Interviewer: What surface does this binder cover?

Designer: A stretch of the tRNA methyltransferase TrmO made mostly of loops, with a few strands alongside, where charged and nonpolar side chains mix. All structures and binding outcomes here are computed predictions, not measurements.

Interviewer: The target sequence is: MKIYSIGIMRSCNQNFQKIEIFEDFSKGLKGIEDSQHLWILYWLHKISRDQRKVLQVHPMGNLTQPKRGVFTTRSPARPNPIGLTKVKLVKKEGNILIVQGLDAFEGSPVLDIKSF

The 93-residue starting minibinder, our first template, is: GDLNFKSVEEFLKFFIENNQEEFEEILKKPNPSKEDFWDLFEEKGYRLYYELKRVGKLKSPELEEIDNSDDDFEIKLGKVFPIFYPKIMRLLQ

Predicted complex (target, then binder):
Amino acid sequence: MKIYSIGIMRSCNQNFQKIEIFEDFSKGLKGIEDSQHLWILYWLHKISRDQRKVLQVHPMGNLTQPKRGVFTTRSPARPNPIGLTKVKLVKKEGNILIVQGLDAFEGSPVLDIKSF
Amino acid sequence: GDLNFKSVEEFLKFFIENNQEEFEEILKKPNPSKEDFWDLFEEKGYRLYYELKRVGKLKSPELEEIDNSDDDFEIKLGKVFPIFYPKIMRLLQ
């Protein structure tokens, strides 16, 4: 099974963030302007190989509590570090989406976009 | 404006504004808990804070020992979140 990025996080400032969708996938943006919000799925590419082996964590980092399974948490340290963020779509300029509420790092691979 | 913050408080103010709908959802609960705010920071807030600090766009010298430690992500967040949480609550007033 292979997964590949459809785009990349570009600039991020306090007001707006830009997502570039690669030309090969740009036809998938048809009609996206009708959406007010989008789910952005992106790869947490800075999560290390060792962090991807994590299956259990202490609740709220409290060592006095027994560990619970990582799938009951929002920890980025997990087998497949996928970021999931709801954003407001401000506008589309060609293959660039201008959004608010995206706090992914510049250079983060975009995996998918789903309507909200 | 480029993301650049002089303090943890300045960063938290930005993070609240950038996630206004999520914060509003938490505050609509009859008894909002510390865990509700933890989930949001665990998912995206602490990673953004840490990266901004690492590239020199956020100043938080009071947290240097924690942030630079060899602790796991959850443990680091567990140590900084008691510092973040009162500031969040004050900013939401």
């Amino acid at each position: 099974m292979k997964i590949y990025s459809i785009g990349i996080m570009r600039s991020c400032n306090q007001n707006f963030q830009k997502i570039e969708i690669f030309e090969d996938f740009s036809k998938g943006l048809k009609g996206i302007e009708d959406s007010q919000h989008l789910w952005i799925l992106y790869w947490l590419h800075k999560i290390s190989r060792d962090q991807r082996k994590v299956l259990q964590v202490h609740p709220m980092g409290n060592l006095t509590q027994p560990k619970r399974g990582v799938f009951t948490t929002r920890s980025p340290a997990r087998p497949n570090p996928i970021g999931l963020t709801k954003v407001k779509l401000v506008k589309k300029e060609g293959n660039i989406l201008i959004v608010q509420g995206l706090d992914a790092f510049e250079g983060s691979p975009v995996l998918d976009i789903k309507s909200f | 404006g480029d993301l650049n913050f002089k303090s943890v408080e300045e960063f938290l103010k930005f993070f609240i504004e950038n996630n206004q709908e999520e914060f509003e959802e938490i505050l609509k609960k009859p008894n909002p808990s510390k865990e509700d705010f933890w989930d949001l920071f665990e998912e995206k807030g602490y990673r953004l804070y840490y990266e901004l600090k690492r590239v020199g766009k956020l100043k938080s010298p009071e947290l240097e020992e924690i942030d630079n430690s060899d602790d796991d992500f959850e443990i680091k967040l567990g140590k900084v979140f008691p510092i973040f949480y009162p500031k969040i609550m004050r900013l939401l007033q």

The first step edits the binder's first helix, Phe14 to Trp and Glu17 to Asn, and its second, Asp39 to Glu. Tighter or looser predicted binding?

Designer: Tighter, so this becomes the template. Trp14 keeps the contact with target Gln14 and adds a hydrogen bond to its backbone, which phenylalanine's ring cannot donate. Position 17 stays off the target, Glu39 only grazes target Arg74, and binder Asn18 gains a hydrogen bond to target Gln17. No single edit can take the credit.

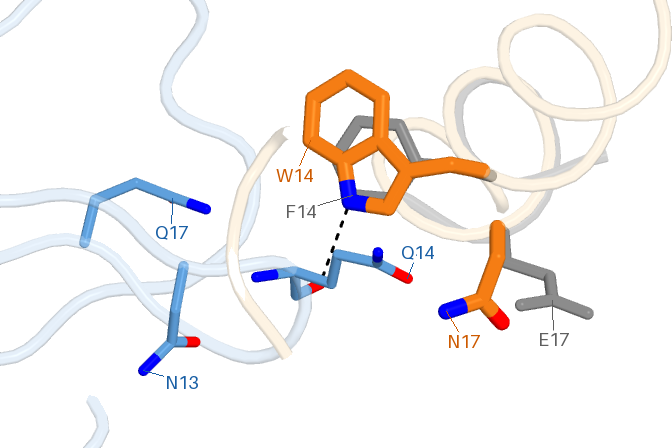
Phe14 to Trp and Glu17 to Asn near target Gln14 and Gln17, with old side chains gray, new ones orange and target residues blue. Throughout, dashed lines are the polar contacts of just the one model drawn; the description keeps to bonds found in a majority of the models.

Interviewer: In the second helix, does Glu42 to Gln reduce the predicted affinity?

Designer: Yes, sharply. Gln42 still lies against target Arg74 and Ser75, but the hydrogen bond to the Arg74 backbone disappears, and binder Arg47 loses its salt bridge to target Asp103. Since the two side chains are similar in size, I infer that this loop favors the charged carboxylate.

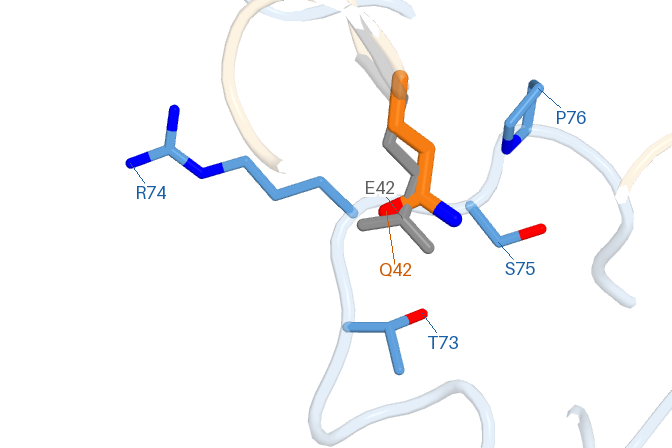
Glu42 to Gln beside target Arg74 and Ser75.

Interviewer: Are Glu39 to Met, Glu42 to Ile and, in the fourth helix, Glu74 to Lys predicted to improve binding, or are they a liability?

Designer: A severe liability, with no reliable placement of the binder. Isoleucine cannot make Glu42's backbone hydrogen bond, and lysine reverses the charge of a residue that bonded to target Ser75. Either could contribute.

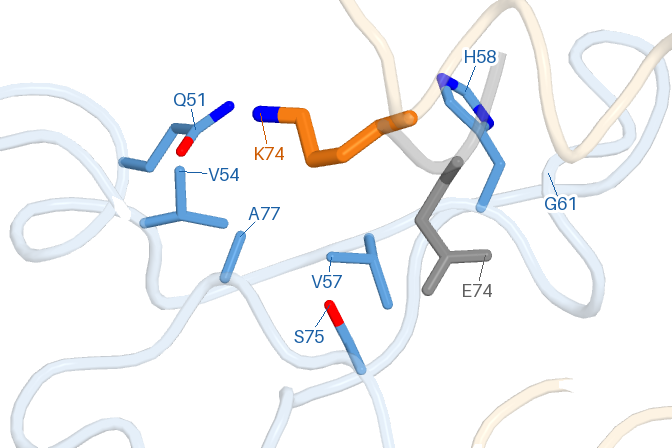
Glu74 to Lys near target Val57 and Ser75.

Interviewer: Hypothetically, would Glu42 to Ala, Leu52 to His and Glu74 to Asp make binding worse or better?

Designer: Much worse in the model, which again cannot settle on a complex. Alanine removes the carboxylate at the target's Arg74 loop, and histidine replaces a leucine that touched target Phe105. I suspect position 42, but this step doesn't isolate it.

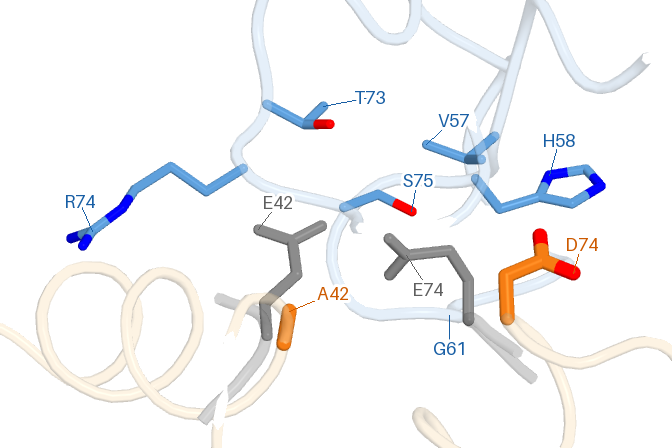
Glu42 to Ala and Glu74 to Asp near target Val57, Arg74 and Ser75.

Interviewer: True or false: the Glu42 to Lys variant is predicted to bind less tightly than the template.

Designer: True, far less, and its placement is uncertain. Lysine brings a positive charge next to target Arg74 and cannot accept a hydrogen bond from the backbone, which fits a preference for an acid here.

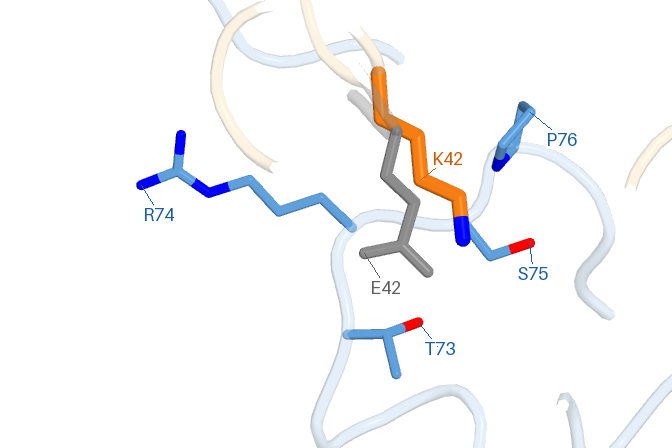
Glu42 to Lys beside target Arg74 and Ser75.

Interviewer: Tighter or looser after Asn18 to Glu, Glu24 to Leu and Leu52 to Phe?

Designer: Looser, by prediction. Asn18 bonded to target Gln17 and rested against Gly101, whereas the longer glutamate only skims them. Phe52 gives up the contact with target Phe105, and binder Leu3 lets go of target Cys12 through Gln14. Position 24 is off the interface, so the other edits are likelier causes.

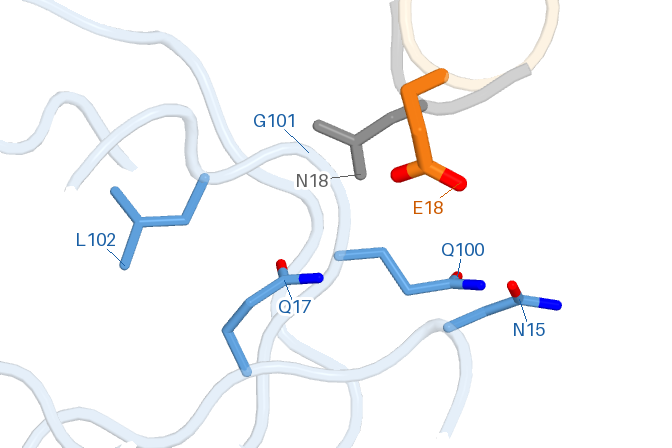
Asn18 to Glu near target Gln17 and Gly101.

Interviewer: Back in the second helix, does Tyr46 to Glu reduce the expected affinity?

Designer: No, it raises it, and we carry it forward. The tyrosine had no lasting contact. The binder shifts, and Glu46 nestles against target Leu44, Lys46 and Phe105, hydrogen bonding to the backbone of His45 and Lys46. Binder Glu43 also reaches the backbone of target Leu84. As at position 42, a carboxylate seems well suited to a loop's backbone NH groups.

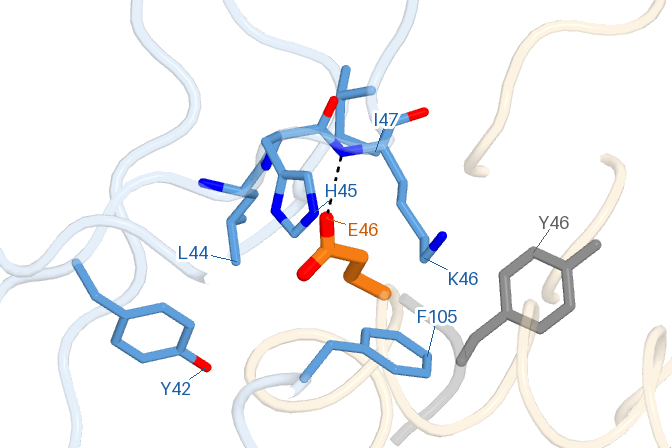
Tyr46 to Glu near target His45, Lys46 and Phe105, with the old binder laid onto the new pose.

Interviewer: Does Glu74 to Asp alone improve predicted binding, or is it a liability?

Designer: Neither, it's about neutral, so the template stays. The shorter acid still touches target Val57 and hydrogen bonds to Ser75, so either length appears to serve.

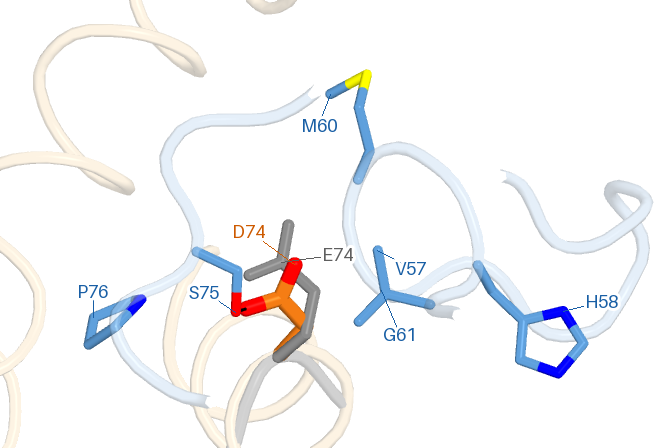
Glu74 to Asp near target Val57 and Ser75.

Interviewer: Would Lys44 to Arg, in the second helix, make the modelled binding worse or better?

Designer: Neither, and we keep the template. Both positive side chains form a salt bridge with target Asp103. Contacts gained and lost elsewhere apparently balance out.

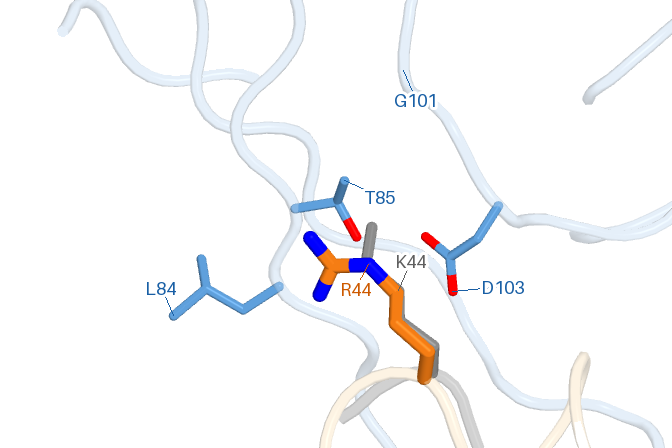
Lys44 to Arg beside target Asp103.

Interviewer: True or false: with Asn19 to Lys, Glu39 to Asp, Lys44 to Arg and Gly45 to Phe, predicted binding is less tight.

Designer: True. Lys19 gains a salt bridge to target Asp103, Arg44 bonds to the target's Leu84 backbone, and Phe45 meets target Pro76. But the shorter Asp39 loses the salt bridge to target Arg74, and binder Asn18, Glu43 and Tyr50 lose hydrogen bonds. The new contacts may come at the expense of better ones.

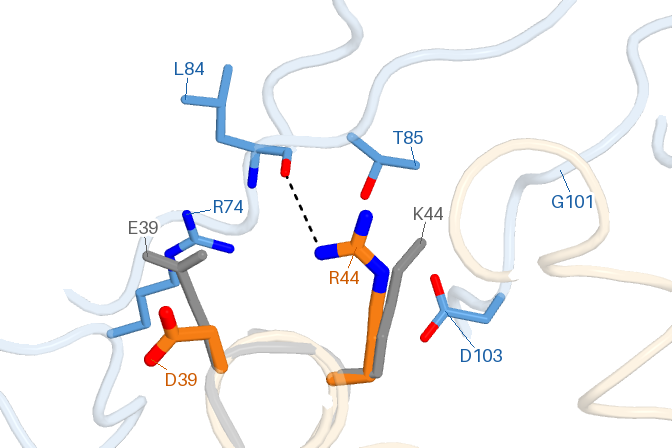
Lys44 to Arg and Glu39 to Asp near target Asp103 and Arg74.

Interviewer: Tighter or looser after Glu43 to Gln, with Ile75 to Val and Met89 to Leu in the fourth helix?

Designer: Tighter in the prediction, giving a new template. Gln43 trades a salt bridge to target Arg74 for a hydrogen bond and keeps its bond to the Leu84 backbone. Val75 still touches target Leu63, and position 89 stays clear. Binder Glu42 now also meets target Thr73, and binder Asp2 bonds to target Glu106. Position 43 evidently needs no charge, though the gain belongs to the set.

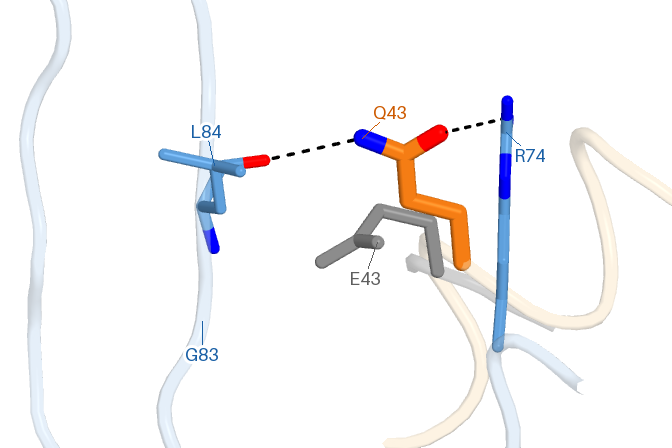
Glu43 to Gln near target Arg74 and Leu84.

Interviewer: Does reverting Glu46 to Tyr reduce the predicted affinity?

Designer: Yes, greatly. The hydrogen bonds to the backbone of target His45 and Lys46 vanish, the ring finds no stable partner, and binder Asp2 releases target Glu106. This lone edit confirms how much the model relies on Glu46.

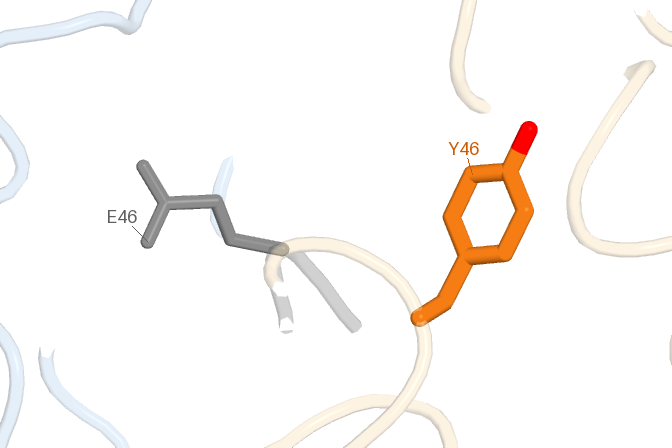
Glu46 to Tyr, with the old binder laid onto the new pose and no target residue close enough to draw.

Interviewer: Do Phe41 to Ile, Lys44 to Arg, Glu74 to Asp and Pro82 to Glu improve binding, or are they a liability?

Designer: They improve predicted binding and all enter the template. Arg44 touches target Asp103 without a salt bridge, and Asp74 bonds to the backbone of target His58 instead of to Ser75. Binder Gly1 and Trp14 gain contact with target Cys12, although Trp14 loses its hydrogen bond. The contacts don't clearly explain the gain: Arg44 and Asp74 were each neutral earlier, and positions 41 and 82 don't touch the target. Those two might act through the binder's fold.

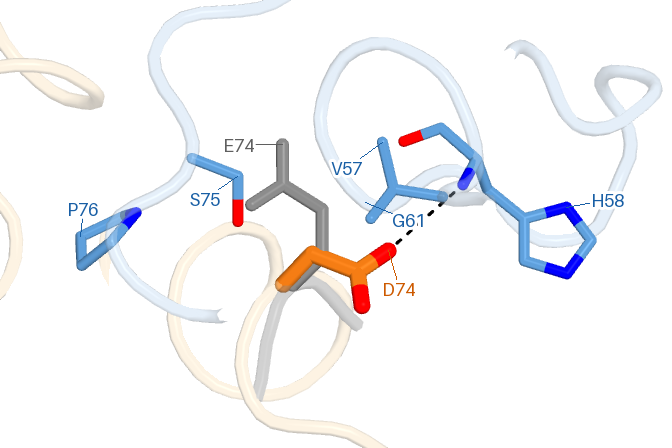
Glu74 to Asp near target Val57, His58 and Ser75.

Interviewer: Hypothetically, would Trp14 to Phe, Glu42 to Gly, Gln43 to Trp and Glu46 to Tyr be worse or better?

Designer: Far worse for computed binding. The binder shifts, and positions 42 and 46 both disengage. Phe14 keeps target Gln14 but loses Cys12. Trp43 spreads over target Val57 and Arg74 through Pro76, which apparently cannot make up for the missing backbone hydrogen bonds.

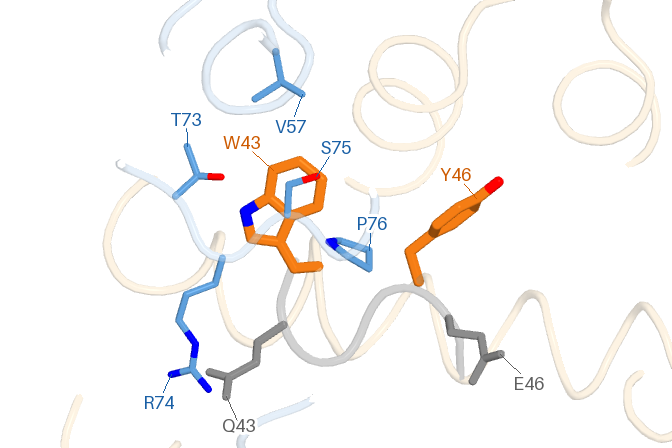
Gln43 to Trp and Glu46 to Tyr, with target Val57 and Thr73 through Pro76 drawn and the old binder laid onto the new pose.

Interviewer: True or false: Asn18 to Asp, Glu42 to Arg and Arg47 to Leu give weaker predicted binding than the template.

Designer: True, much weaker, with no dependable binding arrangement. All three originals hydrogen bond to target backbone: Asn18 at Gly101 and Leu102, Glu42 at Arg74 and Ser75, and Arg47 at Asp103 and Ala104. Charge reversal at 42 could be enough, given the lysine result, so the other edits can't be judged.

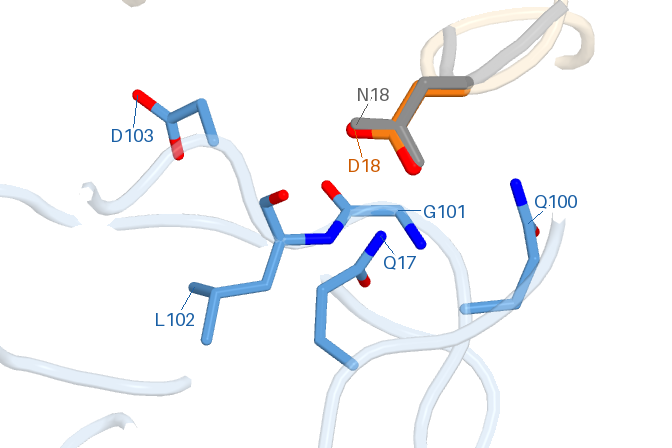
Asn18 to Asp near target Gln17, Gly101 and Leu102, with the variant laid onto the earlier design's pose.

Interviewer: Tighter or looser after Glu35 to Gln, Arg44 to Lys and Glu46 to Tyr?

Designer: Much looser, the model predicts. Gln35 still touches target Met60, and Lys44 restores the salt bridge to target Asp103. This time Tyr46 even keeps the backbone bonds to target His45 and Lys46 and adds contact with Ile47 and Pro76. Those contacts don't explain the drop, although binder Gly1 and Asp2 lose hydrogen bonds. Perhaps glutamate's charge or smaller size matters beside target Lys46.

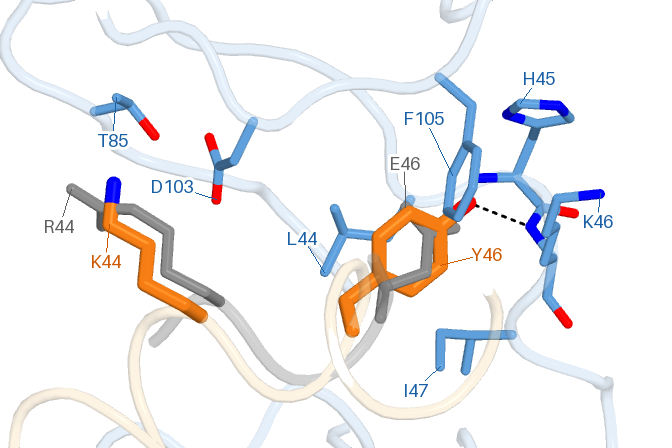
Glu46 to Tyr and Arg44 to Lys near target Lys46, Asp103 and Phe105.

Interviewer: In the fourth helix, does Phe73 to His reduce the predicted affinity?

Designer: Yes, by a lot. Phenylalanine sits against target Gln51, Pro76 and Ala77, while histidine only brushes the first two. Binder Gly1 and Trp14 also lose target Cys12. A smaller, more polar ring probably suits this largely nonpolar patch poorly.

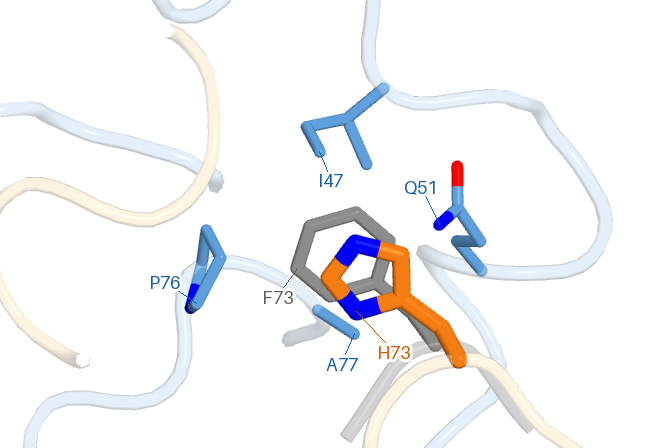
Phe73 to His near target Gln51, Pro76 and Ala77.

Interviewer: Which design comes out best overall?

Designer: The template from the step that brought in Ile41, Arg44, Asp74 and Glu82. It also carries Trp14, Asn17, Glu39, Gln43, Glu46, Val75 and Leu89. It is predicted to bind far better than the start, with a confidently modelled interface.

Its sequence is: GDLNFKSVEEFLKWFINNNQEEFEEILKKPNPSKEDFWELIEQRGERLYYELKRVGKLKSPELEEIDNSDDDFDVKLGKVFEIFYPKILRLLQ

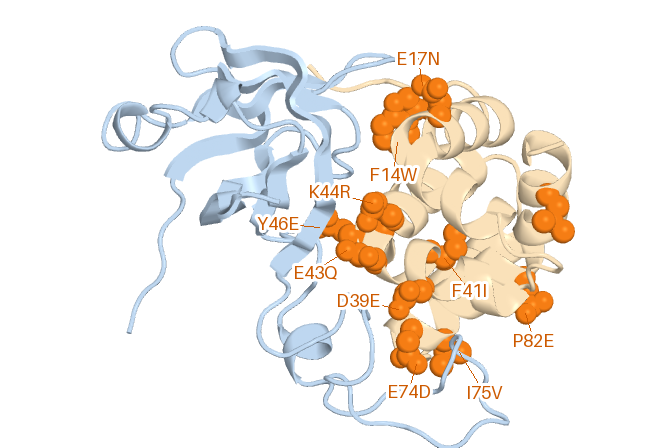
The final complex, with the target pale blue, the binder pale orange and side chains that differ from the start as orange spheres.

Interviewer: So what does this target want from a binder?

Designer: The predictions favor glutamates at binder positions 42 and 46, bonding to the backbone of target Arg74 and Ser75 and of target His45 and Lys46, plus phenylalanine at 73 against target Pro76 and Ala77. Single edits support all three.

With less direct evidence, they favor Asn18 and Arg47 along the target backbone from Gly101 to Ala104, Trp14 by target Cys12 and Gln14, and Glu39 and Gln43 by target Arg74. Binder position 44 accepts lysine or arginine, and 74 either acid.

They argue against replacing Glu42, even with glutamine, and against tyrosine at 46 or histidine at 73. Added bulk or a new salt bridge is no assurance of better predicted binding when existing hydrogen bonds are lost.